# Side chains at the interface of a nanobody and an Hpt domain

The target was an Hpt domain-containing protein from Desulfocapsaceae.

Target sequence: MATAEWNTGCMAIPKEERIEQIQEYLVEKFHLPREQISEMLPNFIGALVSHMDKLDVAFRSGDLIALGRAGHTMKGALLNLGINDCVDIAFELEQKGKAMDTTTDYSALLGELRERLGGLIR

Starting nanobody: QVQLQESGGGLVQTGGSLRLSCKASGRDFRDYSMAWSRQAPGKQREFVASINSSNGATYYSGSVKGRFTVSRDNAKETVYLQMNDLKPEDSAVYYCAAGSYGGPLLSPEAADYWGRGTQVTVSS

Predicted structure:
Amino acid sequence: MATAEWNTGCMAIPKEERIEQIQEYLVEKFHLPREQISEMLPNFIGALVSHMDKLDVAFRSGDLIALGRAGHTMKGALLNLGINDCVDIAFELEQKGKAMDTTTDYSALLGELRERLGGLIR
Amino acid sequence: QVQLQESGGGLVQTGGSLRLSCKASGRDFRDYSMAWSRQAPGKQREFVASINSSNGATYYSGSVKGRFTVSRDNAKETVYLQMNDLKPEDSAVYYCAAGSYGGPLLSPEAADYWGRGTQVTVSS
């Protein structure tokens, strides 16, 4: 019996499709020339990989304040690229971490974030 | 905490030039990507130009590319916007913004700090 949830588009987007979405967003929102986007995009993606690593390090350290600050940084990067389906997860990491909430399943939030970003951050 | 203060706005004729400055005060200016945005009456705030914290790379809206130049002086903790060949549609309040996530600052929602703005008016 298949589950009732239809979340395939939200769970994992192929890297090439995600890149196309980001490029369209940058053109439409900020009117950036496509040549300029091609130059900047690898650095933006590299920054996402770095931010994901910093989230993992903060989580493993047990320092919830550091995790919340790393969530804030990731949220900013995601907003800049228009990756809105991941923004809520980063915002929750920020909020719950800064509040030192011990009831939040941070491992699950990090796993969901990593899964949604998928091949973009591999 | 970072505070940003823009200056250099004013009235200029079409085809003229202005140079805007944004003085930042606070820690670790080198770690912030900086951007200029502008807002004309009745319009949404729009991206103008950014300069990346890590490698100094610059990016421009297509509407200003070739006419405007963004630069930074880390020793003076100041970012500049040189505006040449000004047109009436460039009239707006220009805002400086700072963000600390390592890439170019584009989205207003991604900025951590904003300045108060400086008015640029281009007359025909």

All complexes described here were modelled, and the binding outcomes drawn from them are predictions, not measurements.

## CDR3 and CDR2 against target Phe30, Met40 and Asn80

The first mutant was Pro104→Trp/Ala110→His, both in CDR3 (numbering is sequential along each chain). Pro104 lay against target Met40 and Phe44 and made a backbone hydrogen bond to target Asn80, while Ala110 rested on target Gly76. The mutant ranked lower than the starting design, which remained the template. Trp104 kept only target Phe44, His110 met target Leu79, and binder Leu106 lost both its packing with target Phe30 and its bond to Asn80. The added bulk probably displaced the loop.

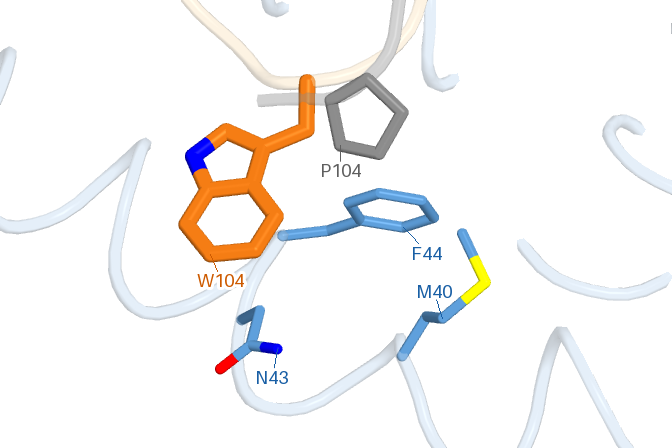
Pro104→Trp beside target Met40, Asn43 and Phe44, with the old side chain gray, the new one orange and target residues blue. These views use one predicted model apiece and draw its polar contacts as dashes; only those that persist from model to model count as bonds in the text.

Thr58→His/Ser107→Phe changed a CDR2 residue that grazed target Gln36 and a CDR3 residue that nestled against target Phe30 and Asn80, bonding to the latter through the backbone. The predicted loss was large. No reliable binding pose emerged, perhaps because a phenyl ring could not fit where the serine had been.

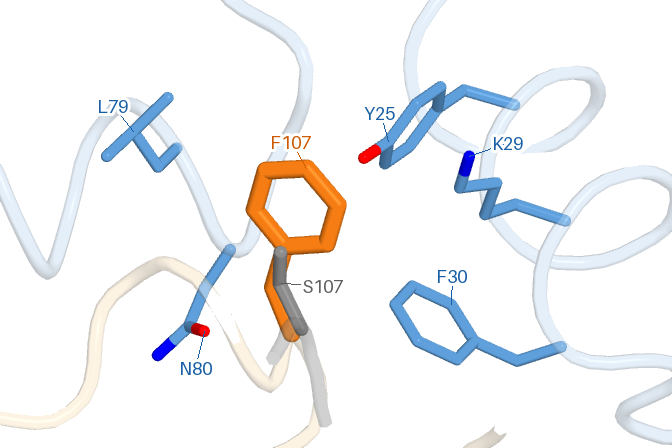
Ser107→Phe among target Tyr25, Lys29, Phe30, Leu79 and Asn80.

In Tyr59→Gly/Leu105→Tyr/Ala110→Gly, the original Tyr59 covered target Gln36 and Met40, Leu105 brushed target Asn80, and Ala110 met target Gly76. This mutant ranked far lower and could not be placed with confidence. Glycine removes packing surface and loosens the backbone, which may have contributed, although Tyr105 could also have been responsible.

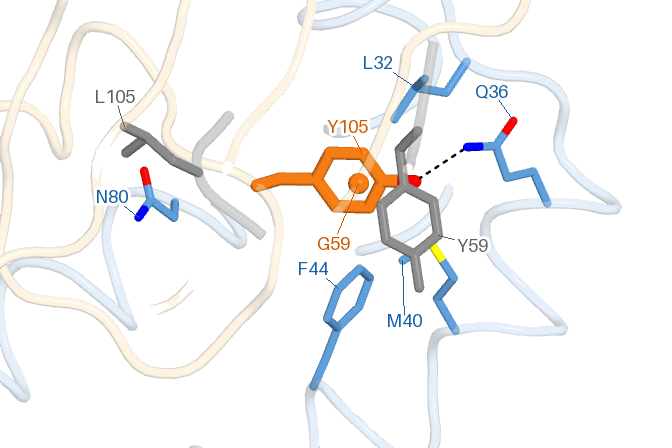
Leu105→Tyr and Tyr59→Gly with target Leu32, Gln36, Met40, Phe44 and Asn80.

Asn55→Gln/Tyr101→Leu/Leu106→Tyr came next. Asn55 in CDR2 skimmed target Asn43. Tyr101 lay on target Thr73, Ala77 and Asn80 with a backbone bond to His51, and Leu106 on target Phe30, Met40, Phe44 and Asn80 with a backbone bond to Asn80. The modelled interaction got weaker. Tyr106 reached target Leu26 and Leu32 but left Met40, Leu101 retained only target Asn80, and Gln55 had no stable partner. The new packing apparently did not repay what was lost.

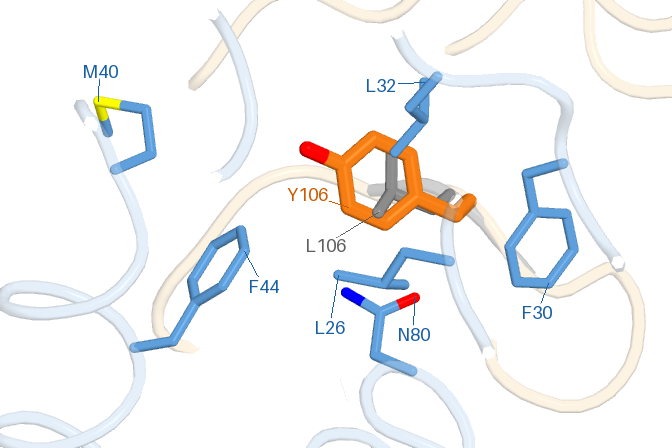
Leu106→Tyr surrounded by target Leu26, Phe30, Leu32, Met40, Phe44 and Asn80.

Ser100→Gly/Tyr101→Phe removed a side chain that lightly touched target Thr73, along with the hydroxyl of the ring lying on target Thr73, Ala77 and Asn80. The predicted effect was neutral, and the template was kept. Gly100 made no lasting contact, but Phe101 preserved the tyrosine's contacts and added target Gly76, suggesting that the hydroxyl was dispensable in this setting.

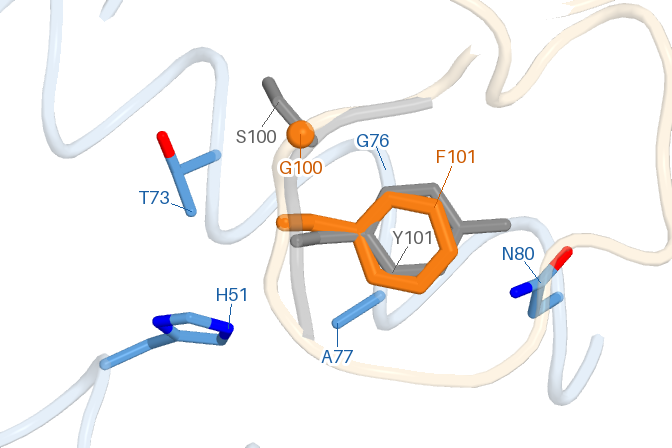
Tyr101→Phe and Ser100→Gly near target His51, Thr73, Gly76, Ala77 and Asn80.

## Binder position 107 and the surrounding loops

Arg30→Ser/Ala57→Arg/Ser107→Ala combined CDR1 and CDR2 positions that lacked stable contacts with the serine against target Phe30 and Asn80. The result was a predicted gain, and this mutant became the template. Ala107 kept the serine's packing and backbone bond, Ser30 and Arg57 stayed unengaged, and binder Leu106 stopped packing against target Asn80. A methyl group may suit the neighboring aromatic ring better than a hydroxyl does, but none of the three substitutions was tested alone.

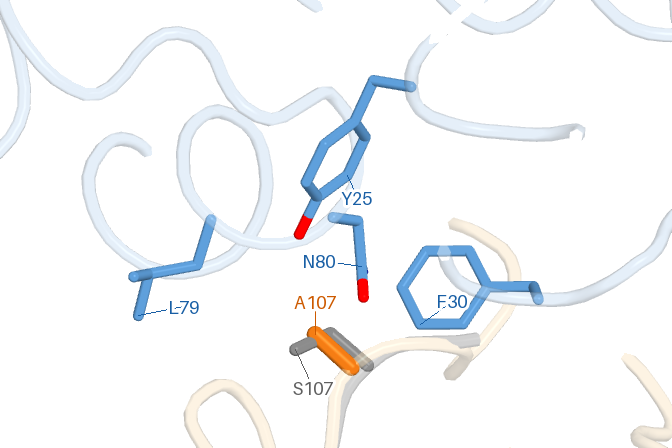
Ser107→Ala next to target Tyr25, Phe30, Leu79 and Asn80.

Ala107→Ile/Ala110→Lys enlarged two alanines, the first against target Phe30 and Asn80, the second originally on target Gly76. The pair was computed to be strongly unfavorable, and the model found no convincing pose. This stretch of CDR3 probably ran too close to the target to accept a branched side chain together with a long, charged one.

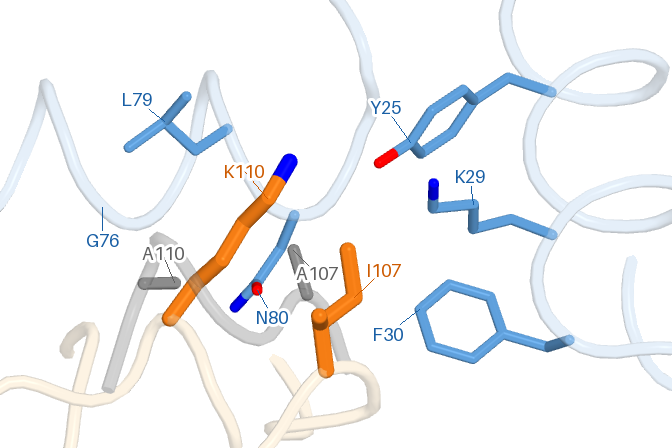
Ala107→Ile and Ala110→Lys with target residues including Phe30, Gly76, Leu79 and Asn80.

Asn52→Ser altered a CDR2 residue with no consistent target partner. The ranking hardly moved, so the template kept Asn52. The serine was equally unengaged, and a new contact between binder Ala107 and target Leu79 brought no evident benefit.

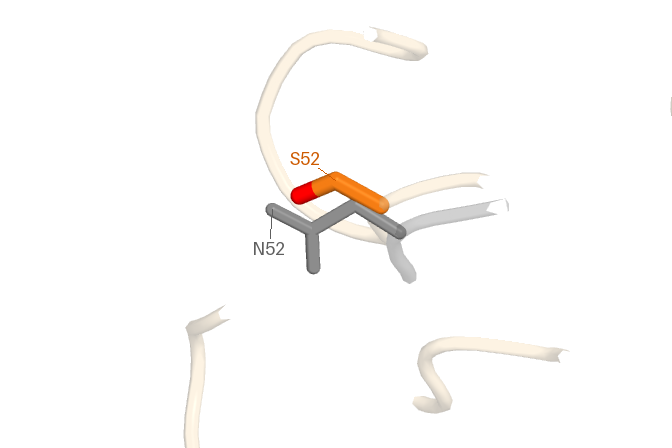
Asn52→Ser, with no target residue close enough to draw.

Tyr59→Arg/Tyr101→Arg replaced the ring on target Gln36 and Met40 and the ring on target Thr73, Gly76, Ala77 and Asn80. In this template, Tyr101 also hydrogen-bonded to target His51 and Asn80. The modelled interaction became much weaker, leaving no dependable pose. Flexible, charged arginines were presumably poor replacements for flat rings on these uncharged patches.

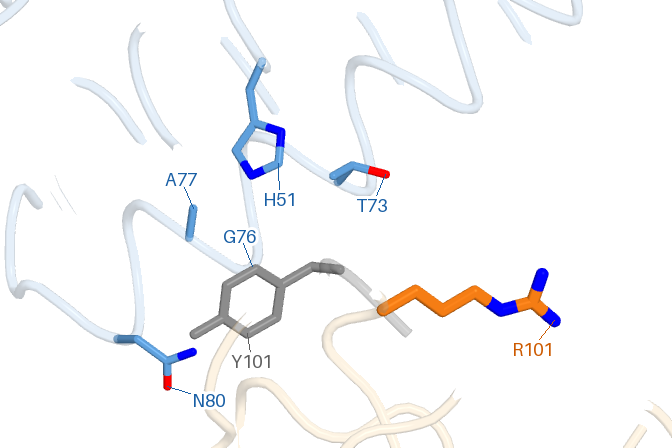
Tyr101→Arg, laid onto the earlier design's pose, beside target His51, Thr73, Gly76, Ala77 and Asn80.

Pro108→Ala changed a single CDR3 residue at the edge of target Phe30. The predicted effect was positive, and Ala108 was carried forward. The alanine had no persistent contact, so packing did not explain the gain. Releasing proline's backbone constraint may have let the adjacent residues settle more comfortably.

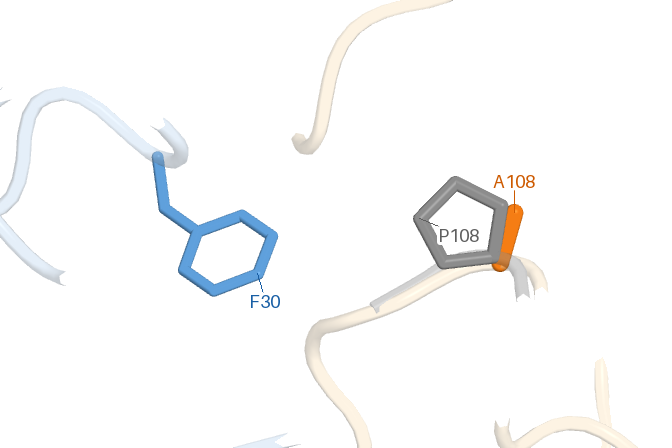
Pro108→Ala near target Phe30.

Tyr59→Arg/Leu105→Arg/Leu106→Ala involved the tyrosine on target Gln36 and Met40, a leucine just touching target Asn80, and a leucine set against target Phe30 and Phe44 with a backbone bond to Asn80. The mutant ranked far below the template, and its pose was uncertain. Removing so much hydrophobic surface while adding two charges was a plausible cause.

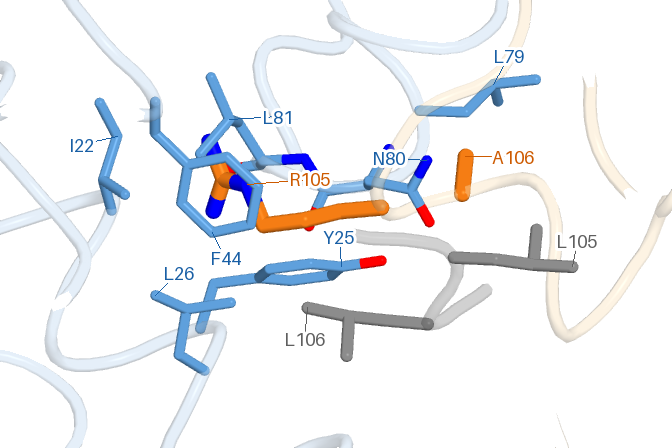
Leu106→Ala and Leu105→Arg, laid onto the earlier design's pose, with target residues including Tyr25, Leu26, Phe44 and Asn80.

## CDR3 along the target helix from His72 to Asn80

Ser53→Ala/Gly99→Ser changed one residue in CDR2 and one in CDR3, neither in regular contact with the target. The mutant ranked higher and became the template. Ala53 remained unengaged and Ser99 only brushed target His72, too little to explain the result. Replacing glycine might have steadied CDR3, though Ala53 could equally have contributed.

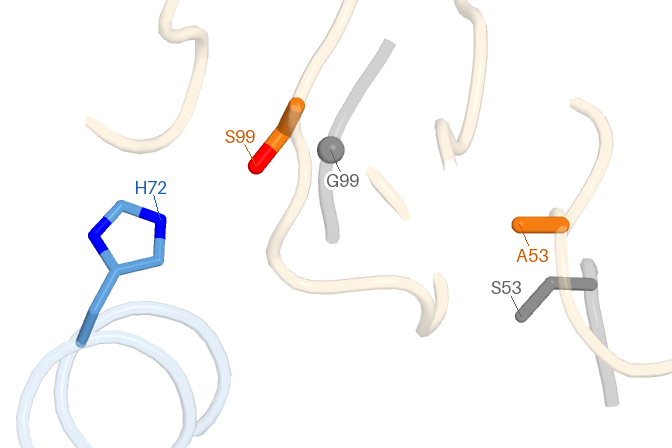
Gly99→Ser and Ser53→Ala with target His72.

Asp31→Ser removed a charge from a CDR1 position with no lasting target contact. There was essentially no predicted change, and the substitution was not retained. Ser31 also found no partner, consistent with a position outside the interface.

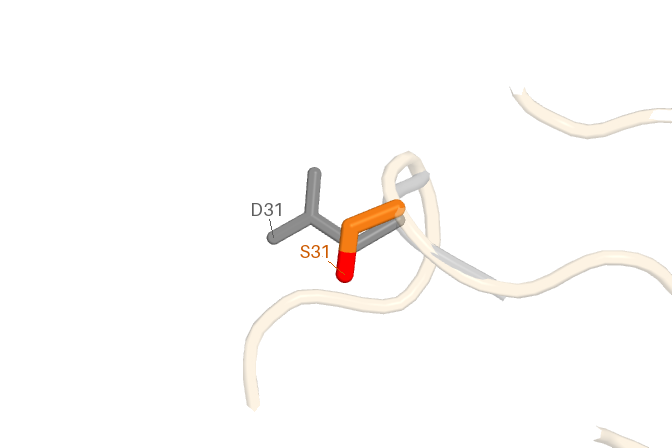
Asp31→Ser, with no target residue within drawing distance.

Tyr101→Phe/Leu105→Tyr altered the ring that now lay on target Phe44, Thr73, Gly76 and Ala77, and the leucine grazing target Asn80. A large predicted loss followed. Phe101 left target Thr73 and Gly76 and picked up Ala47, His51 and Asn80, while Tyr105 still hardly reached the target. Because Phe101 had been tolerated alongside Gly100 in an earlier template, Tyr105 was the likelier cause, perhaps through an effect on loop shape.

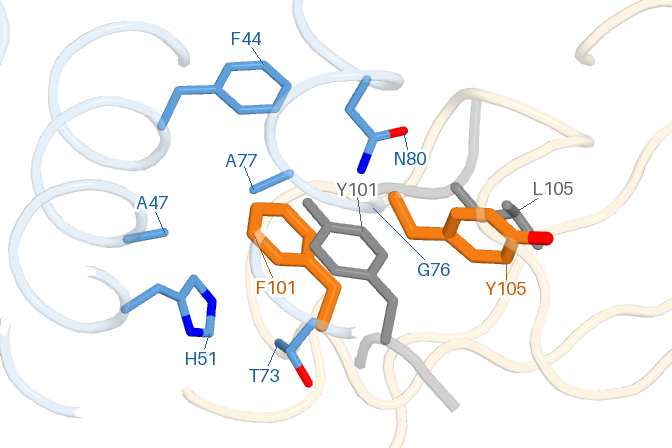
Tyr101→Phe and Leu105→Tyr with target residues including Phe44, Ala47, His51, Thr73 and Asn80.

In Leu105→Trp/Leu106→Phe/Asp112→Ile, the old Leu105 skimmed target Asn80, Leu106 contacted target Phe30 and bonded to Asn80, and Asp112 hydrogen-bonded to target His72. The predicted effect was strongly negative. Phe106 added target Leu32 and Met40 and Trp105 stayed peripheral, but Ile112 could not form the histidine bond. Losing that polar link, or crowding the loop at position 105, probably outweighed the extra packing.

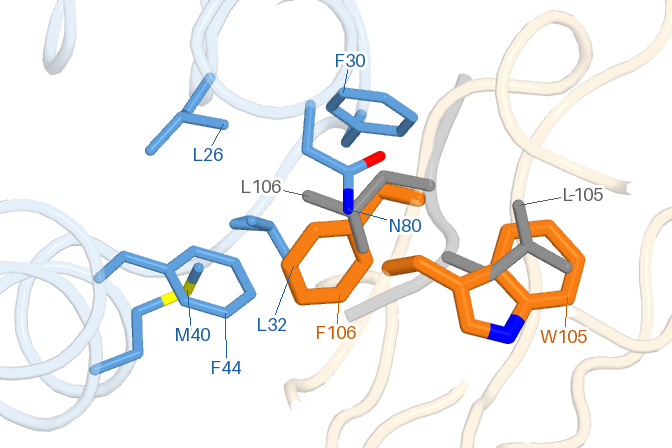
Leu106→Phe and Leu105→Trp among target Leu26, Phe30, Leu32, Met40, Phe44 and Asn80.

Ser100→Asp/Tyr101→Met/Leu106→Val replaced a serine bordering target His72, the ring spanning target Phe44, Thr73, Gly76 and Ala77, and the leucine on target Phe30. The combination was computed to be unfavorable. Val106 kept the leucine's contacts and Asp100 grazed target Thr73. Met101 gave up target Phe44 and Thr73 while gaining Asn80 and a backbone bond to His51. A flexible chain may have covered this patch less well than a ring.

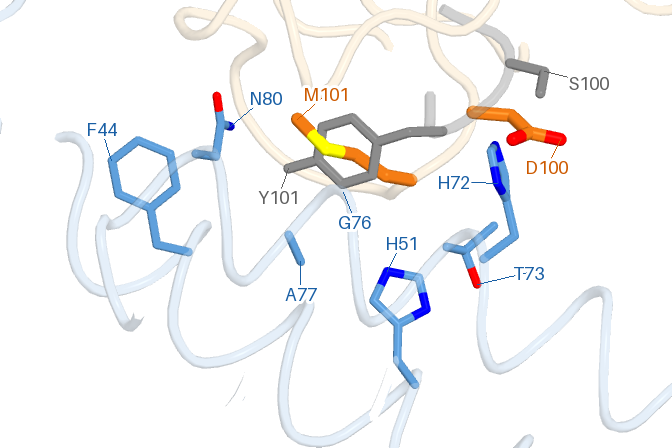
Tyr101→Met and Ser100→Asp near target residues including Phe44, His51, His72, Thr73 and Asn80.

Thr58→Ala/Ser100→Asn/Asp112→Ser changed two residues in light contact with target Gln36 and His72, respectively, plus the aspartate bonded to that histidine. The modelled interaction weakened sharply. Ala58 still brushed target Gln36, Asn100 had no stable partner, and Ser112 touched target His72 only faintly, without a bond. Packing also shifted elsewhere in CDR3, but the missing bond was a likely factor, since both mutants lacking Asp112 ranked far lower.

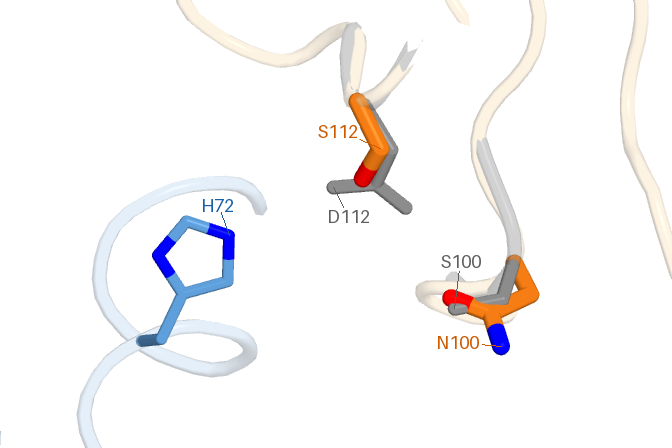
Asp112→Ser and Ser100→Asn beside target His72, with the old binder laid onto the new pose.

Tyr101→Leu/Pro104→Ser/Ala107→Ser exchanged the ring on target Phe44, Thr73, Gly76 and Ala77, the proline on target Met40 and Phe44, and the alanine on target Phe30 and Asn80. It ranked lower than the template. Leu101 held only target Thr73 and Gly76, Ser104 lost target Met40, and Ser107 packed against target Leu79 instead of Asn80. Both serines kept their backbone bonds, so reduced nonpolar coverage or a looser loop seemed the likelier explanation.

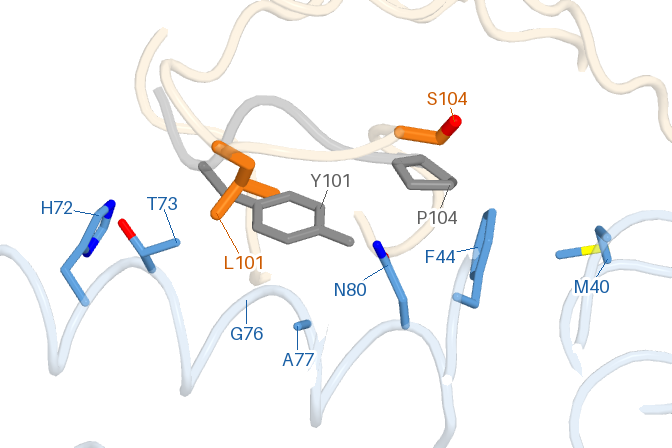
Tyr101→Leu and Pro104→Ser with target residues including Met40, Phe44, Thr73, Gly76 and Ala77.

## The interface as a whole

The best design carried Arg30→Ser/Ser53→Ala/Ala57→Arg/Gly99→Ser/Ser107→Ala/Pro108→Ala. It ranked far higher than the starting nanobody, and its interface was predicted with confidence.

Final nanobody: QVQLQESGGGLVQTGGSLRLSCKASGRDFSDYSMAWSRQAPGKQREFVASINASNGRTYYSGSVKGRFTVSRDNAKETVYLQMNDLKPEDSAVYYCAASSYGGPLLAAEAADYWGRGTQVTVSS

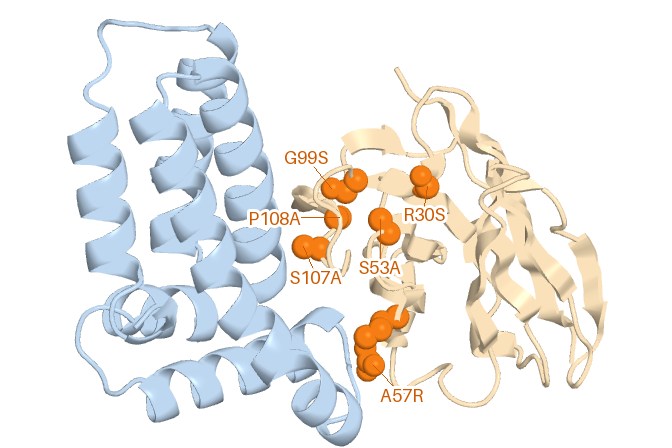
The final complex, with the target pale blue, the binder pale orange and side chains that differ from the start as orange spheres.

The predictions favored a CDR3 that laid nonpolar side chains on the target's helices while binder positions 104, 106 and 107 made backbone hydrogen bonds to target Asn80. They preferred an aromatic ring at 101 over target Phe44, Thr73, Gly76 and Ala77, proline at 104 on target Met40 and Phe44, and leucine at 106 with a small residue at 107 against target Phe30. Binder Glu109 and the small Ala110 rested on target Leu79, and Asp112 supplied a hydrogen bond to target His72.

Outside CDR3, the favored design kept aromatic Tyr59 on target Gln36 and Met40. Its framework contacts were never varied: Phe47 lay on target Phe30 and Leu32, and Tyr60 and Gly62 made backbone bonds to target Gln36 and His31, respectively.

The predictions disfavored mutants that added bulk at binder positions 104, 107 or 110, removed the ring at 59 or 101, or replaced Leu105, Leu106 or Asp112. These substitutions always came in combinations, so their individual costs remained uncertain. Additional contacts did not guarantee a higher rank. The predicted gains came with changes that left the main contacts largely in place and put small side chains at or beside them.